The target was a DUF4296 domain-containing protein from Flavobacterium.

Target sequence: MKTIMSFLFVLVLSISSYAQEKNITPQNKLQADIKNGTVTLYVLSGIVSSATPADKGFLEKYNVKYHDFGCVIPENIDYYREYNLLVLQYLKKKFGTKWEKDVRKNILGSKEWKTKK

Starting nanobody, numbered sequentially along the chain: QVQLQESGGGLVQAGGSLRLSCAASGRTFSIRIMGWFRKAPGKEREFVAAINLRDGSSYYADSVKGRFAFSRDNAKNTVYLQMNSLKPEDTAVYYCVAFVFEDDDGDGKDVYEYWGQGTQVTVSS

Predicted complex (target, then binder):
Amino acid sequence: MKTIMSFLFVLVLSISSYAQEKNITPQNKLQADIKNGTVTLYVLSGIVSSATPADKGFLEKYNVKYHDFGCVIPENIDYYREYNLLVLQYLKKKFGTKWEKDVRKNILGSKEWKTKK
Amino acid sequence: QVQLQESGGGLVQAGGSLRLSCAASGRTFSIRIMGWFRKAPGKEREFVAAINLRDGSSYYADSVKGRFAFSRDNAKNTVYLQMNSLKPEDTAVYYCVAFVFEDDDGDGKDVYEYWGQGTQVTVSS
């Protein structure tokens, strides 16, 4: 069940599909994903498949999973970049900086994150 | 670093055609994917078409399939978007994008997004 209580005007309920994600803000998606334990970093790896054992380690340490678009640019790339940046802010708030050595480098928005710091 | 320069936009009647160009300069050997996005007033920027430069495959948004065709000239580091059978809803600023995958001191690959400044396409009814 993906019932989501958002603090605010942005209650994200039962997000179970990509189409529903397109109708919510990145901030509301993150709030829902934190509650449901489904926080995700979106990756553009440039290859057909990039899943690795390291992905399981990141999930175990930080409760964050990856979604890799491979070599296919997502239709709403700005949405996923903004969401990823919010996830990175969340990780910094919750875990400090230790996750930075573990995170994949090919997440959407990685350059924007590095230049802000 | 990569710079992108779009051209070929303009005003055209519905049913007409335009050919957009995107010339890449700088460290172009690292580009793996090039594509086009568009932004219409009041709408989010949306995907139009892309090409994987490694294997040459291209793909399109459903709204443009059969009407738009991607091509490239590797010698000039230029990609083209041939836009046929244009409709008023194709009116937008069209942005070229390049995705670069470079090693960051051997630790892995960063993905860099380079965007052009955009070229206006206006389709009158």

All structures and binding effects below were predicted by computation, and none should be taken as an experimental result.

## Mutant 1: I33Q/D104I

The predicted interface after I33Q/D104I was less stable than that of the starting design, the first baseline. Ile33, in the binder's CDR1, had rested against target Cys71 and Ile73, while Asp104 in CDR3 only grazed target Lys105. The mutant could not be placed reliably on the target. Polar glutamine may have suited the nonpolar patch poorly, but neither swap was tested alone.

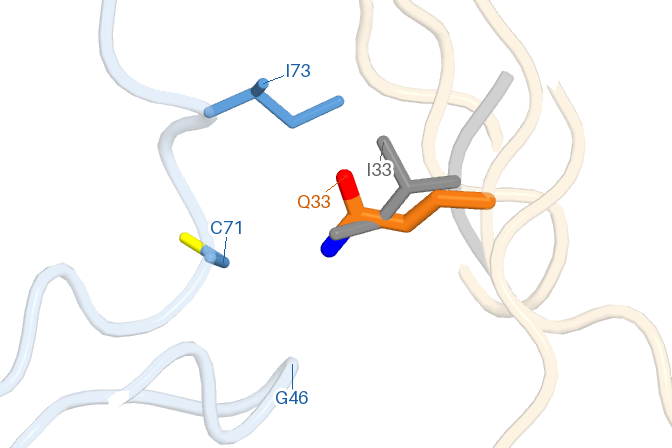
I33Q near target Gly46, Cys71 and Ile73, with the old side chain gray, the new one orange and target residues blue. Throughout, dashed lines are the polar contacts of just the one model drawn; the text goes by what most predictions agree on, which may be fewer bonds.

## Mutant 2: I33K/D110T

The I33K/D110T mutant looked like a step backward in the predictions, and its binding position was uncertain. Lysine brought a charge to the position facing target Cys71 and Ile73, and burying an unpaired charge is generally costly. Threonine removed the acid with which binder Asp110, in CDR3, had formed a salt bridge to target Lys114. Either swap could have contributed.

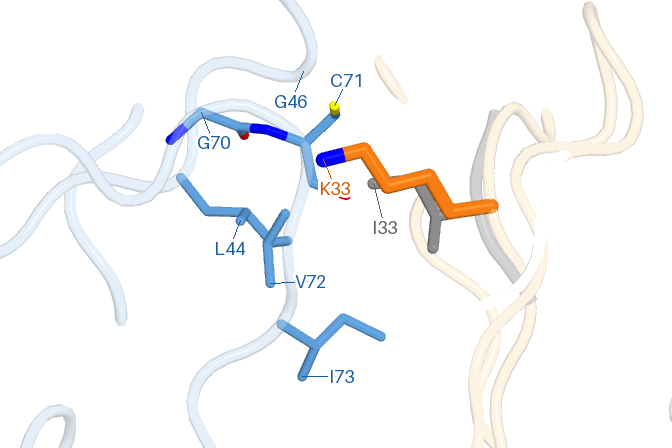
I33K overlaid on the baseline pose, near target Leu44, Cys71, Val72 and Ile73.

## Mutant 3: D105P

Carrying D105P, the nanobody was predicted to bind far more weakly than the baseline, and no dependable pose emerged. Binder Asp105 in CDR3 had made no lasting contact with the target, so lost contacts did not explain this. Proline restricts the backbone and lacks an amide hydrogen, which may have disturbed the loop's shape.

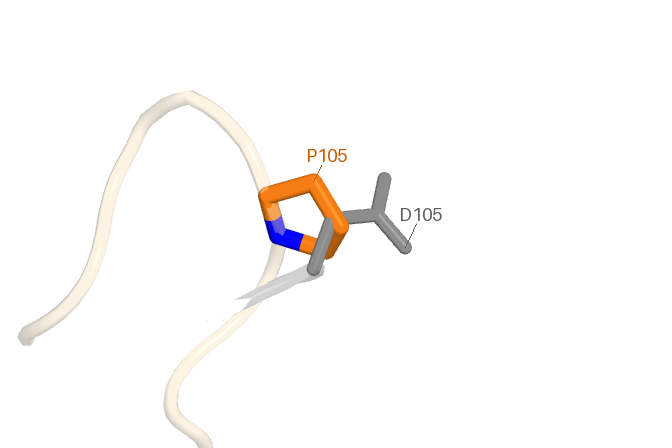
D105P overlaid on the baseline pose, with no target residue near enough to draw.

## Mutant 4: D104E/D110S

Once D104E/D110S was in the sequence, predicted affinity was higher, and this mutant became the baseline. Binder Asp104 had brushed target Lys105, whereas Glu104 had no persistent partner. Ser110 gave up the aspartate's packing against target Lys105 and replaced its salt bridge to Lys114 with a hydrogen bond. A charge at 110 thus seemed dispensable, though the contacts offered no clear reason for the gain.

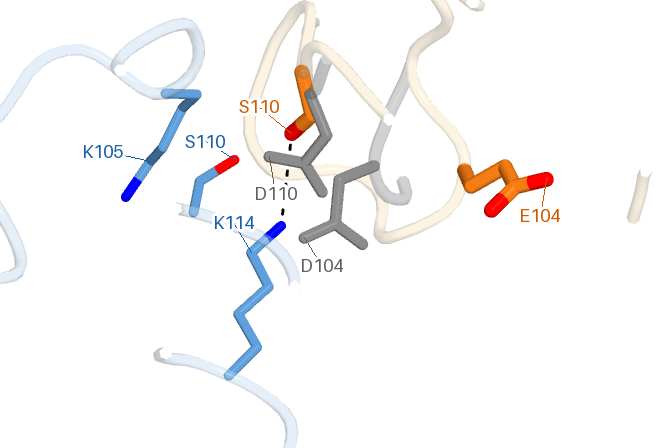
D110S and D104E with target Lys105, Ser110 and Lys114.

## Mutant 5: E113N

The modelled interface after E113N was much less stable. Binder Glu113, late in CDR3, had formed a salt bridge with Arg81 on a target helix. Asparagine is shorter and neutral, and with it the complex had no trustworthy arrangement. Because this swap came alone, it suggested that the glutamate's charge, reach or both helped anchor the binder.

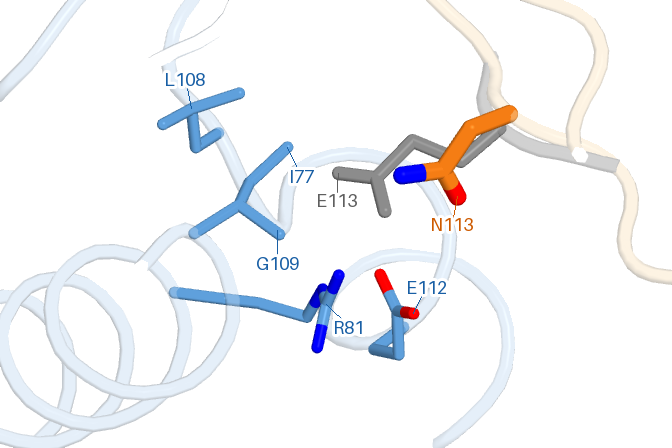
E113N overlaid on the baseline pose, near target Ile77, Arg81 and Glu112.

## Mutant 6: D107P/Y112V

The D107P/Y112V mutant looked like a large step backward by prediction. In the binder's CDR3, Asp107 had leaned on target Lys105, and Tyr112 had packed against Lys111 while hydrogen bonding to Lys114. The mutant's placement was too uncertain to read new contacts. Valine lacks tyrosine's ring and hydroxyl, and proline may have strained the loop, but their effects could not be separated.

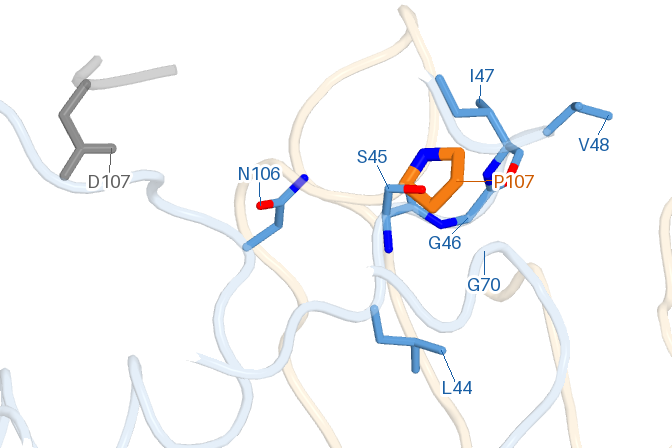
D107P overlaid on the baseline pose, near target Leu44, Ser45, Gly46 and Asn106.

## Mutant 7: Y59R

Carrying Y59R, the nanobody was expected to bind more strongly, and the swap entered the baseline. Tyr59 in the binder's CDR2 had packed against target Val72 and hydrogen bonded to the backbone of Ile73. Arginine kept both contacts and added a salt bridge to target Glu75, plausibly because it combines a long nonpolar stem with a charged, hydrogen-donating tip. Elsewhere, binder Lys109 gained a backbone-to-backbone hydrogen bond with target Asn106.

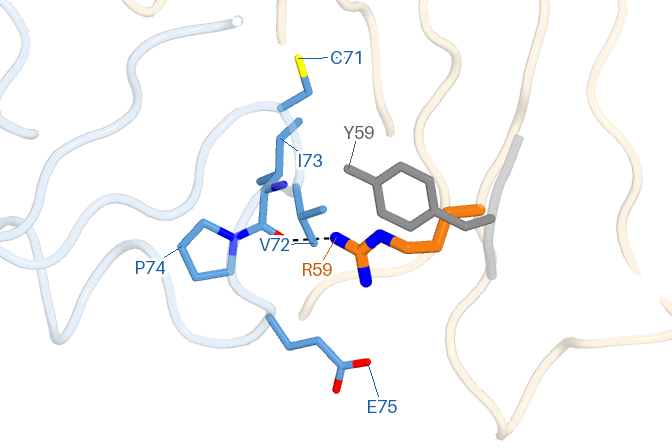
Y59R beside the target stretch from Cys71 to Glu75.

## Mutant 8: I33L/K109Q

With I33L/K109Q in place, computed affinity rose, and both swaps were carried forward. Binder Leu33 retained isoleucine's contacts with target Cys71 and Ile73 and also reached Leu44. In CDR3, Gln109 lost the backbone hydrogen bond to target Asn106 and only skimmed Ser45, Lys105 and Asn106. Fuller nonpolar packing may have helped, as might removing a positive charge near target Lys105.

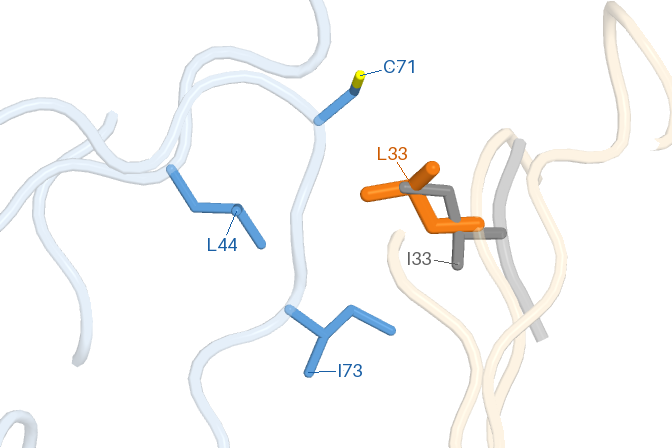
I33L with target Leu44, Cys71 and Ile73.

## Mutant 9: F99Y

The interface after F99Y was predicted to be less stable. Phe99, early in the binder's CDR3, had sat against target Leu44, Ile73 and Ile77, and tyrosine touched the same residues. The contacts therefore did not account for the loss. One possibility was that the added hydroxyl fitted poorly among nonpolar side chains that could not hydrogen bond with it.

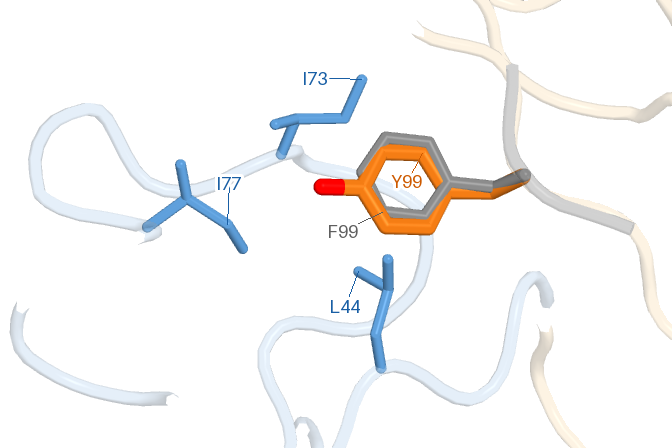
F99Y with target Leu44, Ile73 and Ile77.

## Mutant 10: L33H/Y112G

In the predictions, L33H/Y112G looked like a major setback, with no credible docked pose. Histidine put a polar ring where binder Leu33 had met target Leu44, Cys71 and Ile73. Glycine removed the side chain with which binder Tyr112 had engaged target Lys111 and Lys114. Every polar replacement at 33 had now fared badly, though always alongside another swap.

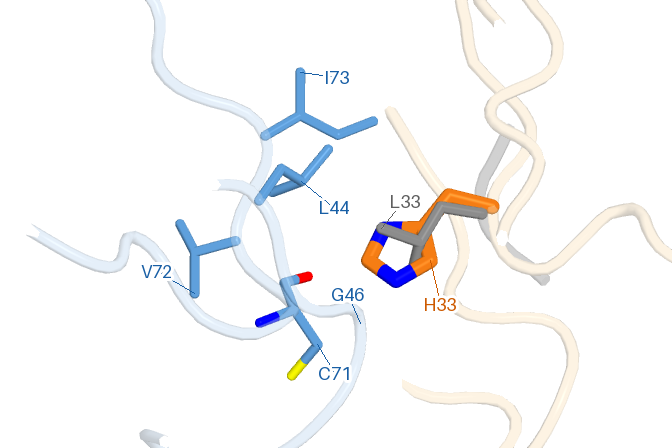
L33H overlaid on the baseline pose, near target Leu44, Cys71, Val72 and Ile73.

## Mutant 11: R59K

Carrying R59K, the nanobody was probably a weaker binder than the baseline, according to the model. Binder Lys59 preserved the packing on target Val72 and the salt bridge to Glu75, but lost the hydrogen bond to the Ile73 backbone. Positive charge alone was apparently not enough. Arginine's broad guanidinium group may have served two partners more easily than lysine's single amino group.

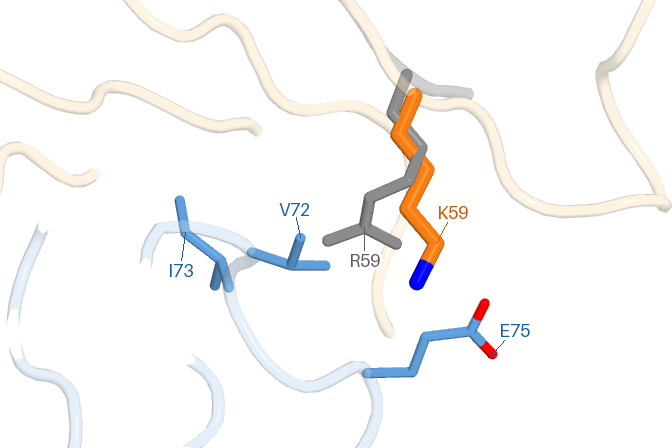
R59K with target Val72, Ile73 and Glu75.

## Mutant 12: F99I/S110G

Once F99I/S110G was introduced, predicted affinity was higher, making this the new baseline. Binder Ile99 kept target Leu44 and Ile73 but no longer reached Ile77. Gly110 lightly touched target Lys105 and Asn106, where serine had by then only grazed Lys105 and Lys114.

Nearby, binder Val111 gained packing on target Leu44 and binder Glu113 on Ile77, while binder Leu33 lost Leu44. The smaller side chains may have let CDR3 settle differently, but neither swap could be credited alone.

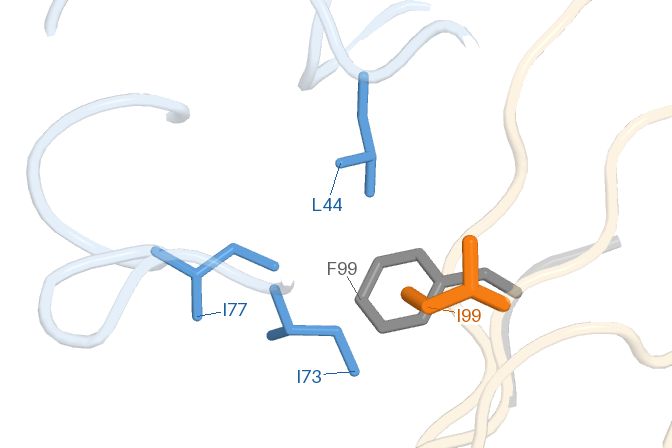
F99I with target Leu44, Ile73 and Ile77.

## Mutant 13: E113D/Y114E

The computed interface after E113D/Y114E was far less stable. Binder Asp113 kept the salt bridge to target Arg81 and the contact with Ile77. However, it lost glutamate's packing on Arg81 and a backbone hydrogen bond to target Lys111, and it lay near the like charge of target Glu112.

Binder Glu114 formed a salt bridge with target Lys111, which tyrosine had hardly touched. Binder Val111 traded its packing on target Leu44 for a backbone hydrogen bond to target Ser110. The new polar contacts evidently did not compensate, and glutamate's length at 113 may have mattered along with its charge.

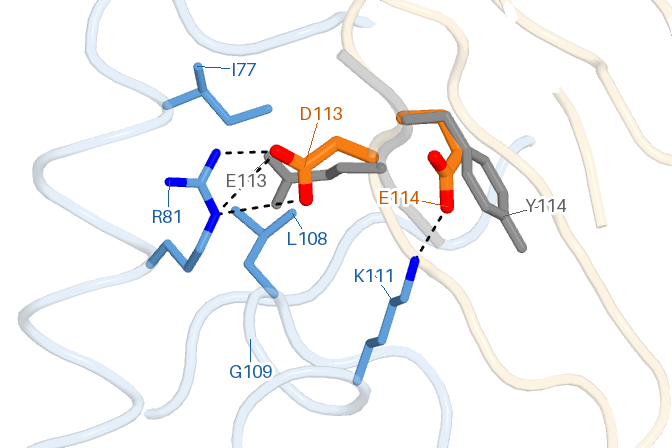
E113D and Y114E with target Ile77, Arg81 and Lys111.

## Mutant 14: F101S/D105Q

The F101S/D105Q mutant looked much worse in the predictions. In CDR3, binder Phe101 had covered target Leu44, Ser45 and Gly46, and binder Asp105 had by now acquired a salt bridge to target Lys114. Neither replacement held a steady contact.

Binder residues Arg59, Val111 and Glu113 also lost packing on target Val72, Leu44 and Ile77, respectively. Binder Gln109 gained a backbone hydrogen bond to target Asn106, and Val111 met target Ser45. Losing a ring and a charge pair together probably outweighed those gains.

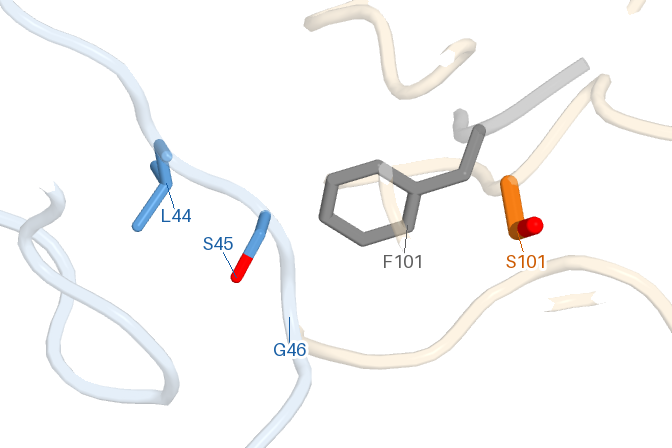
F101S with target Leu44, Ser45 and Gly46.

## Mutant 15: R59N/G108Y

Carrying R59N/G108Y, the nanobody was predicted to be a far weaker binder. Binder Asn59 scarcely reached target Val72 and lost the hydrogen bond to the Ile73 backbone, probably because it was too short. Tyr108 in CDR3 found no stable partner, where glycine had brushed target Lys105. New packing of binder Ala50 on target Ile73 and binder Gln109 on target Lys105 did not offset the changes.

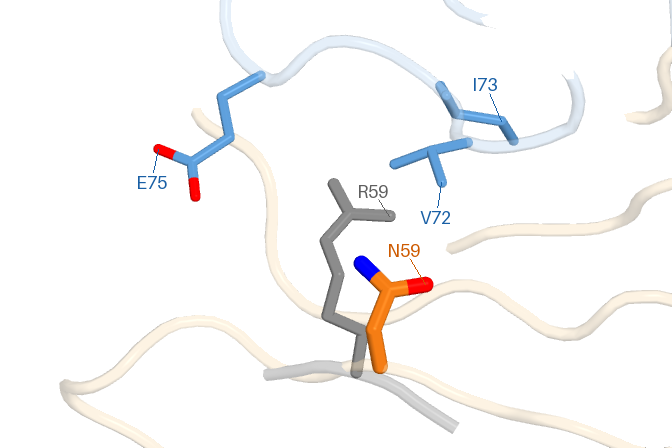
R59N with target Val72, Ile73 and Glu75.

## Mutant 16: R59Y/Q109E

With R59Y/Q109E in the sequence, expected affinity was lower. Binder Tyr59 matched arginine's contacts with target Val72 and the Ile73 backbone, and arginine's salt bridge to Glu75 was already absent from this baseline. Binder Glu109 grazed only target Lys105, losing glutamine's light touches on Ser45 and Asn106. These small differences explained little, although the result agreed with the earlier preference for arginine over tyrosine.

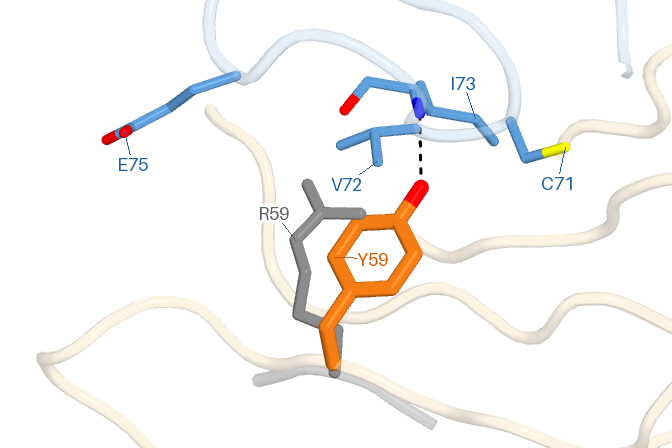
R59Y with target Cys71, Val72, Ile73 and Glu75.

## Mutant 17: G108E/Y112L

The modelled interface after G108E/Y112L was less stable. Binder Leu112 still packed against target Lys111 but could not supply tyrosine's hydrogen bond to Lys114. Binder Glu108 lost glycine's faint contact with target Lys105, while binder Gln109 packed against that lysine. The missing hydroxyl or the loss of a flexible glycine could have been responsible.

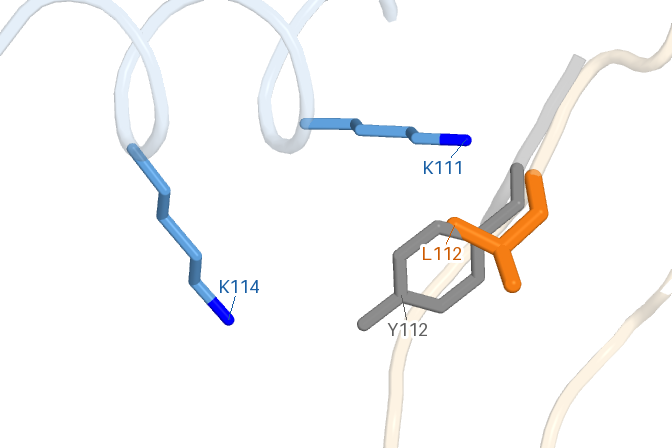
Y112L with target Lys111 and Lys114.

## The resulting design

Mutant 12 was the best design overall. It carried I33L/Y59R/F99I/D104E/K109Q/D110G relative to the start and was predicted to bind far better, with a confidently modelled interface.

Final sequence: QVQLQESGGGLVQAGGSLRLSCAASGRTFSIRLMGWFRKAPGKEREFVAAINLRDGSSRYADSVKGRFAFSRDNAKNTVYLQMNSLKPEDTAVYYCVAIVFEDEDGDGQGVYEYWGQGTQVTVSS

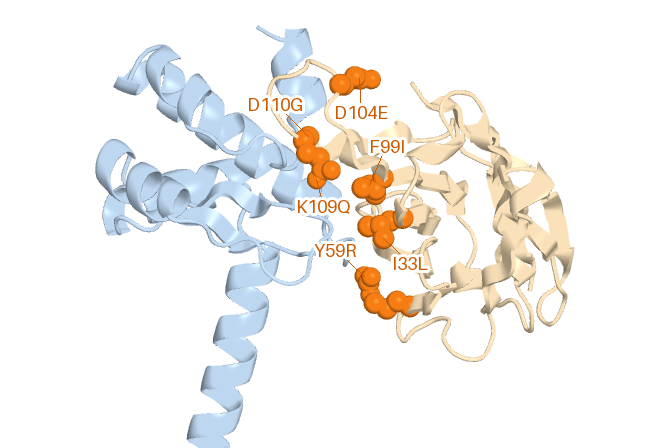
The whole final complex, with the target pale blue, the binder pale orange and side chains that differ from the start as orange spheres.

## What this target wanted from a binder

The predictions favored nonpolar side chains against target Leu44, Cys71, Ile73 and Ile77. Binder Leu33, Ile99, Phe101 and Val111 supplied these, supported by the unchanged framework residues Phe37 and Trp115.

Around that core, they favored polar groups with enough reach. Arginine did best at binder position 59, packing on target Val72 and hydrogen bonding to the Ile73 backbone. Binder Glu113 paired with target Arg81, and binder Tyr112 engaged target Lys111 and Lys114. Salt bridges from binder Asp105 to target Lys114 and from framework Arg45 to target Asp78 added to the rim. Position 110 did well with small, neutral serine or glycine.

The predictions argued most directly against proline at binder position 105, asparagine at 113, tyrosine at 99 and lysine at 59. Paired swaps also cautioned, less conclusively, against polar residues at 33, shortening Glu113, removing the rings at 101 or 112, and replacing Gly108.